A leucine in a surface loop of uroporphyrin-III C-methyltransferase lay at the centre of the site, flanked in sequence by an aspartate and a tryptophan. The binder directed at it was a nanobody. All structures and binding outcomes described here were computed predictions, and none was measured.

Target sequence: MSMITIKRVYSDPEDADGFRVLVDRIWPRGMSKENAKLDLWMKDVAPSNELRKWFSHDPDKWDEFKTRYLKELEDKKELITHLKSLEYTNKTLTLIYSARDEKHNNAVVLRELLNKTLGD

Starting nanobody: QVQLQESGGGLVQPGGSLRLSCAASGFLFSYYMMSWVRQAPGKGLEVVSDIIGDDDDGYYADSVRGRFTISRDNAKNTLYLQMNSLKPEDTAVYYCAKGGYPSLPRSPFYRGPGTQVTVSS

Folding the sequences together gives this model.
Amino acid sequence: MSMITIKRVYSDPEDADGFRVLVDRIWPRGMSKENAKLDLWMKDVAPSNELRKWFSHDPDKWDEFKTRYLKELEDKKELITHLKSLEYTNKTLTLIYSARDEKHNNAVVLRELLNKTLGD
Amino acid sequence: QVQLQESGGGLVQPGGSLRLSCAASGFLFSYYMMSWVRQAPGKGLEVVSDIIGDDDDGYYADSVRGRFTISRDNAKNTLYLQMNSLKPEDTAVYYCAKGGYPSLPRSPFYRGPGTQVTVSS
């Protein structure tokens, strides 16, 4: 009875968001820390700087981005386990991201991975 | 286990300064929003300041803005509160907390045993 959701950092925080984790490496432009209402900033779960720069939010690169990001996440099992634990403990884990493209971003990939991770 | 231990409290005259420290262990300290909360005699808990990331660009309650500075050293798993220009109304037990608001179970709230700050002539 737990869930993982994603939400843009510029959308209003809601109590239903549960535990709010920023999963970008770079702090969102124009967002104060007070207004973001984040519980955790897990910058090390974000794509490497190299992968982020290569992808540059180009939808034509999406399938390769997913493959490469999932490969990077194989080395981040402690962080993935921690995020999965937060989902169970808080009932809802919301992955927060800043990208304009709501369909082609790191949070989408991370949510897919977490939904496949054993914990339920 | 999450462990939080505050230190640095004491008796100080109005206008004085204190620096509180909080040693943290048992969790991924550098990623979490951390806060200082206080409880004055006969009052509820008040969030004094919180910080996420590794700079001092955090939230401050209006009552302490400009006088208190929150900071952290992620290499030492330590949270700090520099308190300047102390006033009698700052008298409270100060707690280091993992999680930002103790009355809402949005995330687990953990705090240390606290350190007493007394501001008195």
């Amino acid at each position: 009875m737990s869930m993982i959701t994603i939400k843009r950092v510029y959308s209003d925080p809601e109590d239903a968001d549960g535990f709010r984790v920023l999963v970008d490496r770079i702090w969102p432009r124009g967002m104060s820390k007070e207004n973001a209402k984040l519980d955790l900033w897990m910058k090390d779960v974000a794509p490497s700087n190299e992968l982020r720069k290569w992808f540059s939010h180009d939808p034509d690169k999406w399938d390769e981005f997913k493959t490469r990001y999932l490969k990077e996440l194989e080395d981040k099992k402690e962080l993935i386990t921690h995020l999965k634990s937060l989902e169970y403990t808080n009932k809802t884990l919301t992955l927060i991201y800043s990208a304009r493209d709501e369909k082609h971003n790191n949070a989408v990939v991370l949510r897919e991975l977490l939904n496949k991770t054993l914990g339920d | 286990q999450v462990q939080l231990q505050e230190s640095g409290g004491g008796l100080v005259q109005p206008g004085g300064s204190l620096r509180l420290s909080c040693a943290a262990s048992g969790f991924l300290f550098s990623y979490y929003m951390m806060s200082w909360v206080r409880q004055a005699p006969g009052k509820g808990l008040e969030v004094v300041s919180d910080i996420i990331g590794d700079d001092d660009d955090g939230y401050y309650a209006d009552s302490v803005r400009g006088r208190f500075t929150i900071s952290r050293d992620n290499a030492k798993n330590t949270l700090y509160l520099q308190m300047n220009s102390l006033k009698p109304e700052d008298t409270a037990v100060y707690y280091c907390a993992k999680g930002g608001y103790p009355s809402l179970p949005r995330s687990p709230f953990y705090r240390g045993p606290g350190t007493q700050v007394t501001v008195s002539s």

Numbering is sequential along each chain and follows no antibody scheme. At the start, the central leucine, target L40, was contacted by binder Y31 and Y32 in CDR1 and I52 in CDR2. Binder D55 and R106 formed salt bridges with target K33 and D39, respectively. This design was the first running best.

## Mutant 1: positions 32 and 52

As far as predicted binding went, Y to M at position 32 with I to F at position 52 was severely detrimental. Binder Y32 had rested against target F19, L40 and H82, and binder I52 against target W27, K33, L38, L40 and W41. The mutant could not be placed reliably, and the pair alone did not show which edit was responsible.

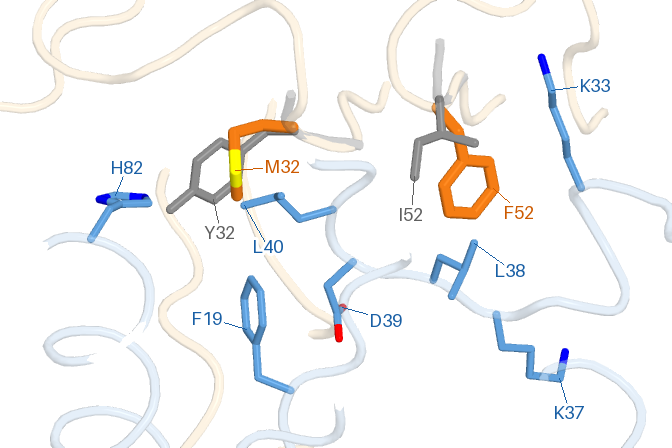
Y to M at position 32 and I to F at position 52, overlaid on the earlier pose, with old side chains gray, new ones orange and target residues, including F19, K33, L40 and H82, blue. Only one of the repeated predictions is pictured each time, with dashes for its possible hydrogen bonds; some don't hold up in repeat predictions, and the text doesn't count them.

## Mutant 2: position 52

Once I to Y at position 52 was introduced, the modelled interaction weakened sharply. The isoleucine had fitted among two target tryptophans, two leucines and K33. No dependable pose emerged for the tyrosine, but its long, rigid ring was probably too large for that space.

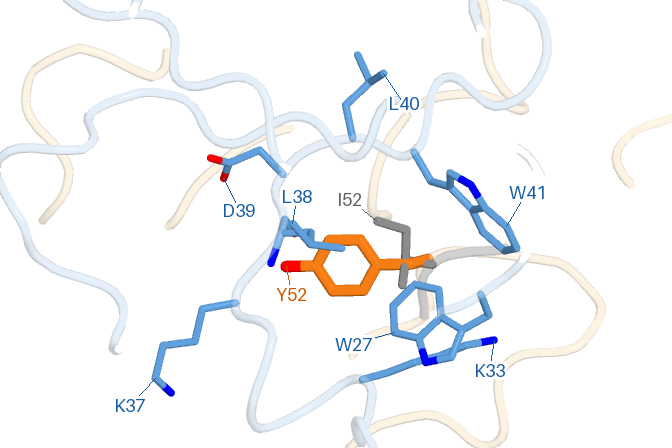
I to Y at position 52, overlaid on the earlier pose beside target W27, K33, L38, L40 and W41.

## Mutant 3: position 32

Under Y to V at position 32, the predicted interface became much weaker. The tyrosine had combined nonpolar packing with a hydrogen bond to target H82. Valine lacks both the reach and the hydroxyl, a plausible cause, although the mutant's placement was too uncertain to confirm it.

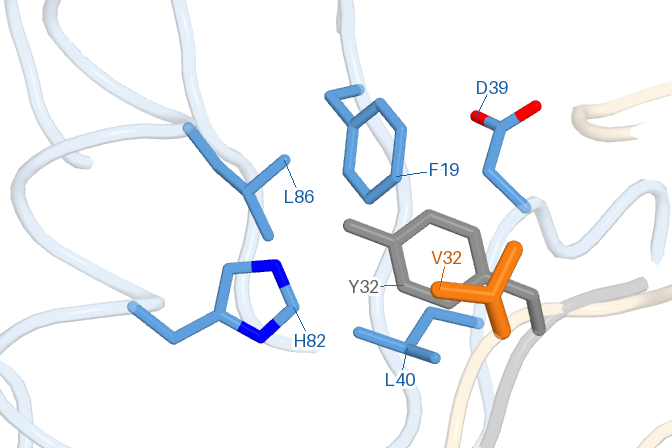
Y to V at position 32, with target F19, L40, H82 and L86.

## Mutant 4: position 102

According to the structural model, P to R at position 102 increased binding. The CDR3 proline had made no lasting contact, and the arginine only grazed target E34 and K37. Such light contact did not explain the gain, though added positive charge or a freer loop backbone may have helped. R102 was carried forward.

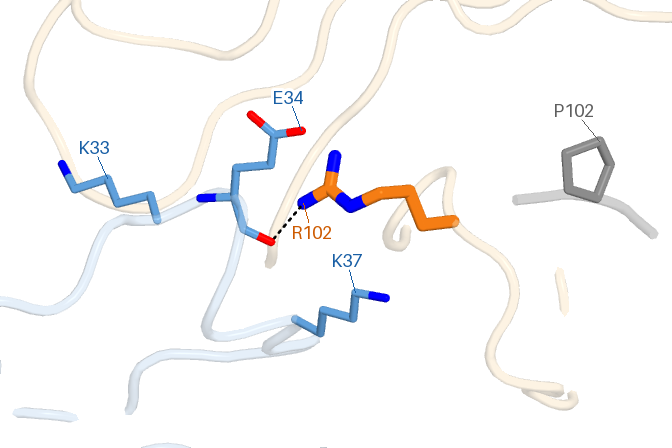
P to R at position 102, with the old binder overlaid on the new pose near target K33, E34 and K37.

## Mutant 5: position 31

Y to H at position 31 appeared highly detrimental to predicted binding. Binder Y31 had lain across target L40, W41, M42, D44 and L79, hydrogen bonding to D44 and pairing its backbone with that of W41. The mutant had no trustworthy pose. A smaller, more polar ring presumably covered this largely nonpolar patch poorly.

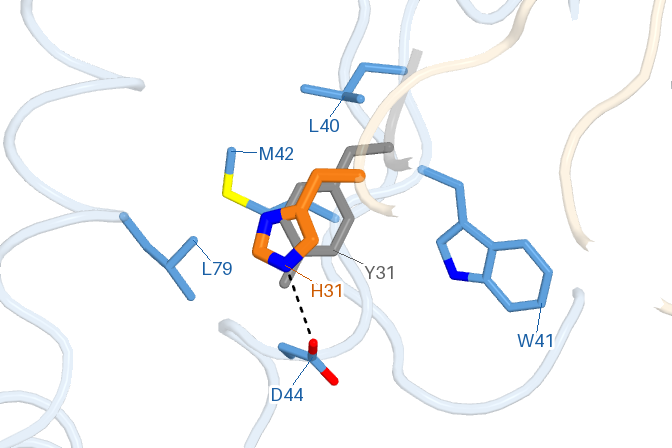
Y to H at position 31, with target L40, W41, M42, D44 and L79.

## Mutant 6: position 33

For computed binding to the target, M to R at position 33 was beneficial. Binder M33 had made a main-chain hydrogen bond with target D39. The arginine kept it, lay against D39 and added hydrogen bonds to the backbone of target K33 and L38. Its guanidinium group can donate to exposed carbonyls as methionine cannot, which likely accounted for the gain. R33 joined the running best.

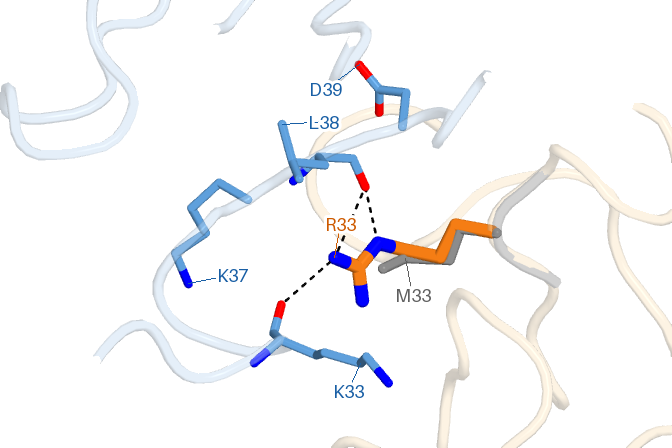
M to R at binder position 33, with target K33, K37, L38 and D39.

## Mutant 7: positions 28 and 52

With L to I at position 28 and I to F at position 52 introduced together, the predicted interaction weakened greatly. Binder residue 28 left target H82 and only brushed L79. Binder F52 retained the isoleucine's neighbours and reached target W27, which I52 no longer contacted in the running best. Binder Y59 also lost its contact with target E34. This mutant could not separate the effects of the two edits.

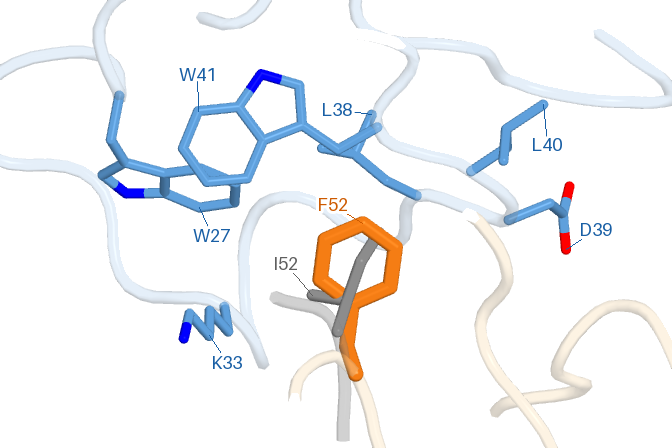
I to F at position 52 in the double mutant, with target W27, K33, L38, L40 and W41.

## Mutant 8: position 52

In the model, I to F at position 52 alone decreased binding by a wide margin. The ring kept target K33, L38, L40 and W41 and added W27 and D39, while binder D56 came against target K33. These extra contacts did not explain the loss. One reading is that the bulkier side chain touched more residues while fitting them less well.

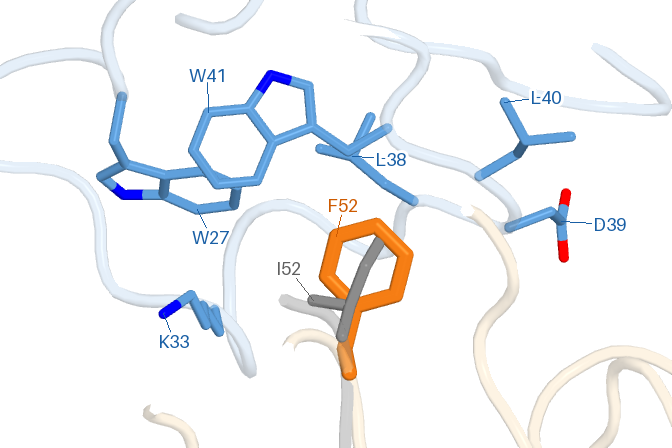
I to F at position 52, with target W27, K33, L38, D39, L40 and W41.

## Mutant 9: position 105

P to R at position 105 appeared beneficial to modelled binding. Neither residue held a persistent contact with the target, so the interface offered no direct explanation. An effect on CDR3 shape or overall charge was possible. R105 was kept in the running best.

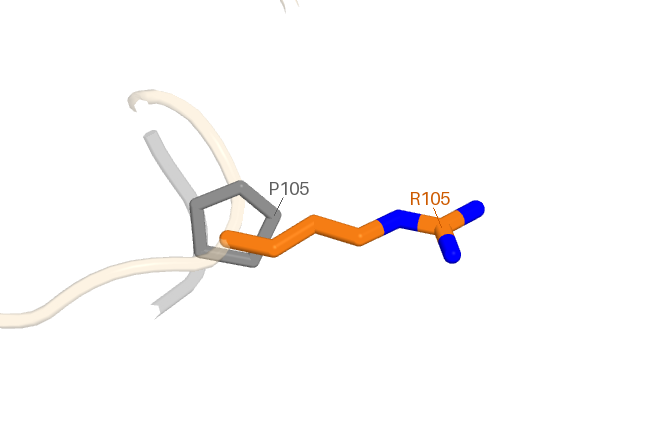
P to R at position 105, with no target residue near enough to be drawn.

## Mutant 10: position 28

In terms of predicted binding, L to I at position 28 alone was strongly detrimental. This CDR1 residue again exchanged its packing against target H82 for a glancing contact with L79. The two side chains are isomers, so shape was the likely cause: isoleucine branches next to the backbone and carries less bulk at its tip.

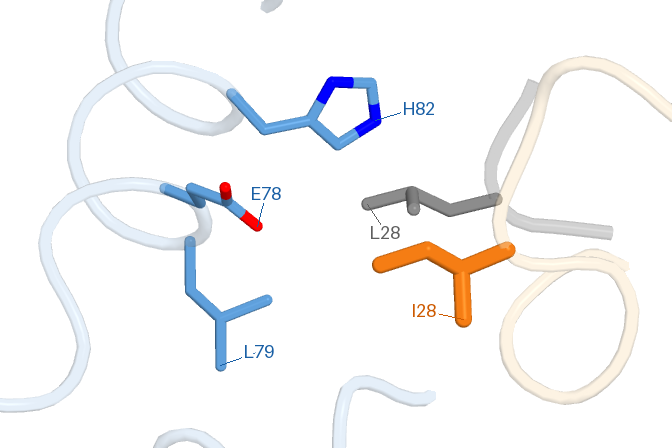
L to I at position 28, with target E78, L79 and H82.

## Mutant 11: positions 33 and 52

Once R to Y at position 33 and I to P at position 52 were made, the computed interaction weakened drastically. Both original residues had engaged target K33 and L38, and the mutant found no convincing placement. Losing the guanidinium or constraining CDR2 with proline could each have contributed.

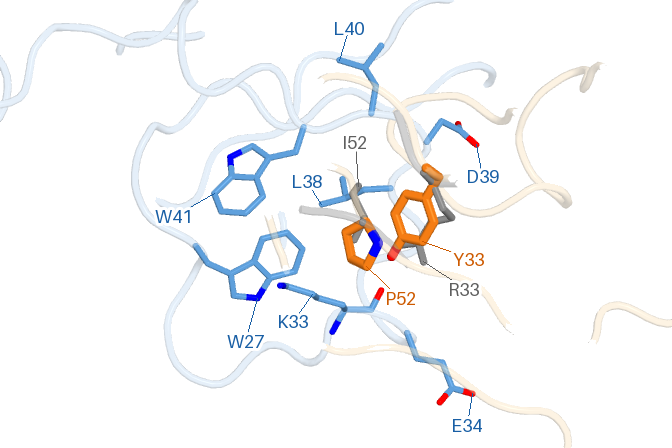
R to Y at position 33 and I to P at position 52, overlaid on the earlier pose near target K33, L38, D39 and W41.

## Mutant 12: positions 31 and 52

Under Y to L at position 31 and I to F at position 52, the modelled interface became far weaker. Binder Y31 and I52 had shared target L40 and W41, and no reliable arrangement remained without them. F52 had already been costly alone, so the leucine's part could not be judged here.

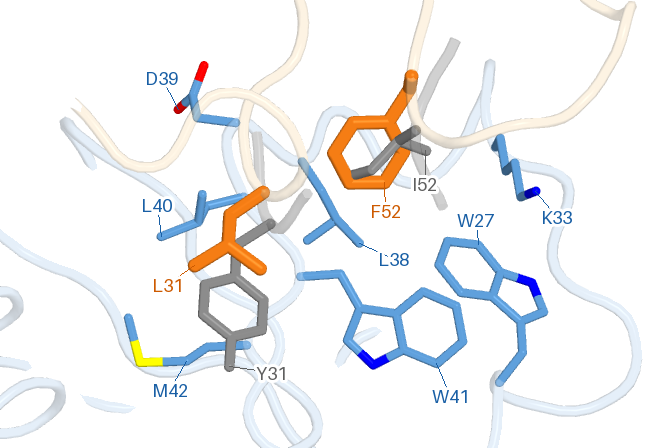
Y to L at position 31 and I to F at position 52, with target W27, L38, L40, W41 and M42.

## Mutant 13: position 31

According to the prediction, Y to L at position 31 alone decreased binding, though not severely. Leucine preserved the backbone hydrogen bond with target W41 and the packing on L40 and M42. It gave up the packing on W41, D44 and L79 and the hydrogen bond to D44. Set beside the histidine result, this suggested that a nonpolar side chain could do part of the tyrosine's job.

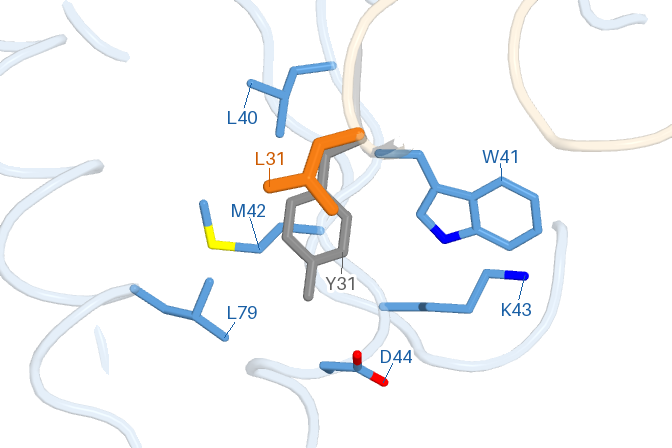
Y to L at position 31, with target L40, W41, M42, D44 and L79.

## Mutant 14: position 52

I to E at position 52 looked very damaging to computed binding. The isoleucine had sat against target K33, L38, L40 and W41, and the glutamate's contacts could not be assigned with confidence. Burying a carboxylate among nonpolar groups probably cost more than any pairing with the lysine could return.

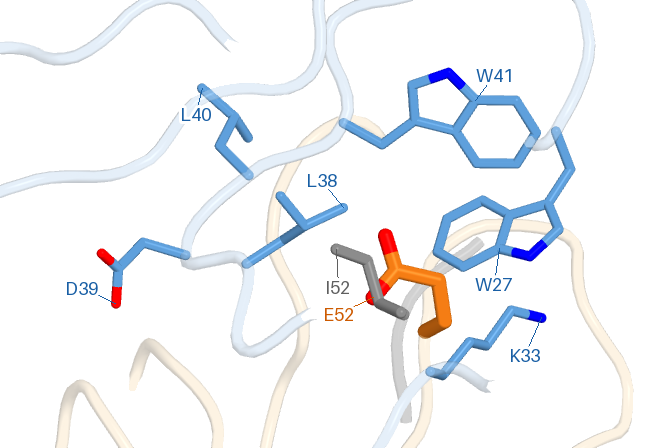
I to E at position 52, with target W27, K33, L38, D39, L40 and W41.

## Mutant 15: position 33

As far as modelled binding went, R to Y at position 33 was heavily detrimental. Tyrosine still bonded to the backbone of target K33, but merely lay against L38 and D39 where arginine had made hydrogen bonds. Binder Y32 lost target F19, and binder I52 lost target L38 and L40, suggesting that the ring unseated neighbouring contacts. New hydrogen bonds from binder R102 and S103 to the target's K37 backbone and D39, respectively, did not compensate.

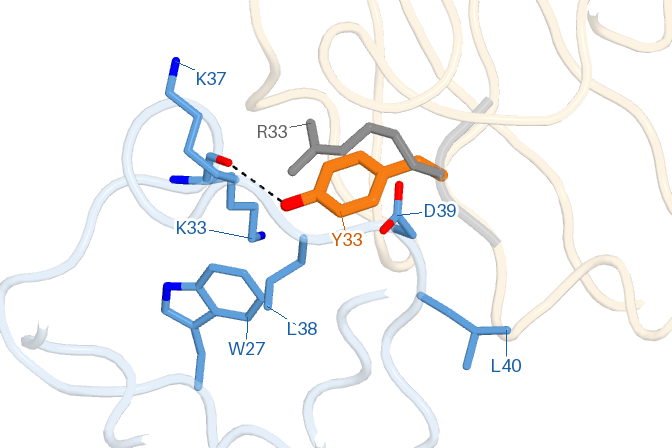
R to Y at binder position 33, with target K33, K37, L38, D39 and L40.

## Mutant 16: positions 56 and 59

After D to G at position 56 and Y to T at position 59 were introduced, the predicted interaction strengthened. Binder residue 56 had no stable contact in either form, and T59 rested on target E34 as Y59 had. The contacts left the gain unexplained, and neither CDR2 edit was tested alone. Both were carried forward.

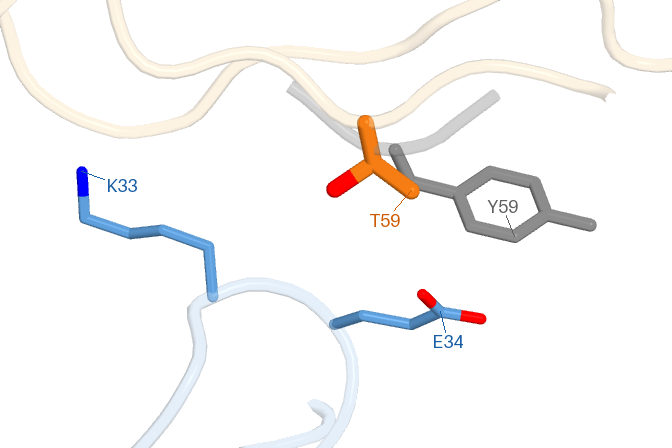
Y to T at position 59, with target K33 and E34.

## Mutant 17: position 32

With Y to T at position 32, the computed interface became much weaker. Threonine only skimmed target D39 and L40, losing the tyrosine's packing and its hydrogen bond to target H82. A hydroxyl on so short a side chain apparently could not replace one at the end of a ring.

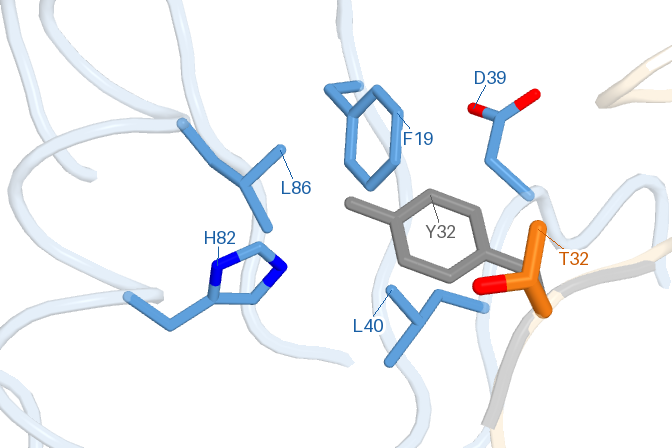
Y to T at position 32, with target F19, D39, L40 and H82.

## Mutant 18: position 32

The structural model indicated that Y to L at position 32 greatly decreased binding. Leucine held on to target L40 but not F19 or H82, and binder I52 lost a backbone hydrogen bond to target K33. As with valine and threonine, the side chain seemed too short to span this patch.

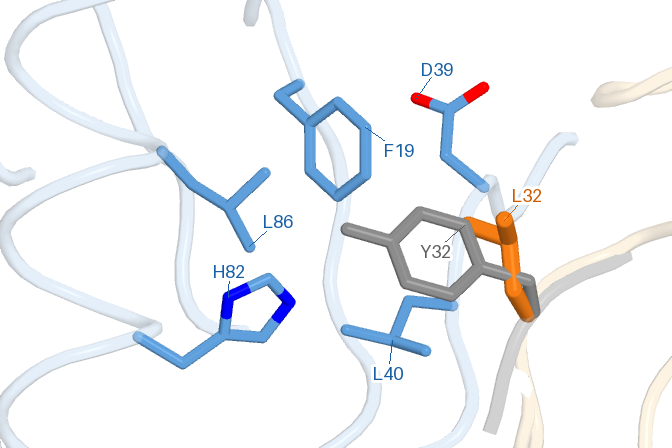
Y to L at position 32, with target F19, L40, H82 and L86.

## The best design and what the target favored

The best design overall was mutant 16: QVQLQESGGGLVQPGGSLRLSCAASGFLFSYYRMSWVRQAPGKGLEVVSDIIGDDGDGTYADSVRGRFTISRDNAKNTLYLQMNSLKPEDTAVYYCAKGGYRSLRRSPFYRGPGTQVTVSS

It carried M to R at position 33, D to G at position 56, Y to T at position 59, and P to R at positions 102 and 105. Its predicted binding was far better than that of the start, and its interface was modelled with confidence.

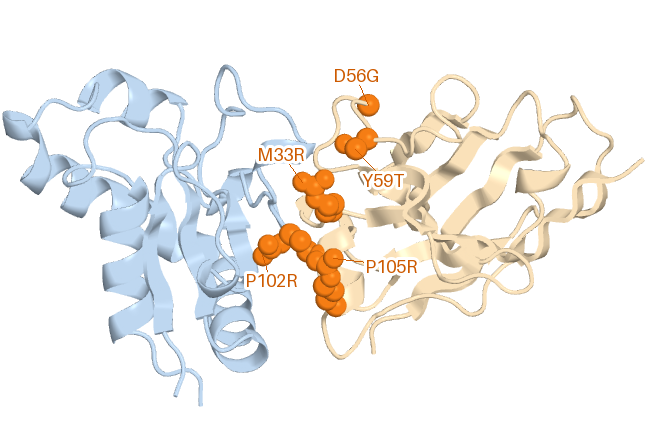
The whole final complex, with the target pale blue, the binder pale orange and side chains that differ from the start as orange spheres.

Charged residues surrounded the nonpolar centre of this complex. In CDR2, binder D55 and D57 formed salt bridges with target K33, and binder D54 with target K43. In CDR3, binder R102 and R106 both paired with target D39 and hydrogen bonded to the backbone of target G18, although R102 also lay near the like charge of target R20. Of these binder positions, only 102 was varied.

The predictions favored a closely fitted group of binder side chains around target L40. Position 31 did best with tyrosine, reaching across target W41 and M42 to D44. Position 32 also preferred tyrosine, bridging target F19 and H82, with leucine at binder position 28 packing on the same histidine. Position 52 favored a compact, nonpolar isoleucine, and position 33 an arginine able to hydrogen bond to the backbone of the target loop. Further out, arginine was preferred to proline at 102 and 105, and G56 with T59 was favored as a pair, for less certain reasons.

The predictions argued against shorter side chains at 31 and 32, isoleucine at 28, tyrosine in place of arginine at 33, and aromatic or acidic residues at 52, where a longer list of contacts did not mean better predicted binding.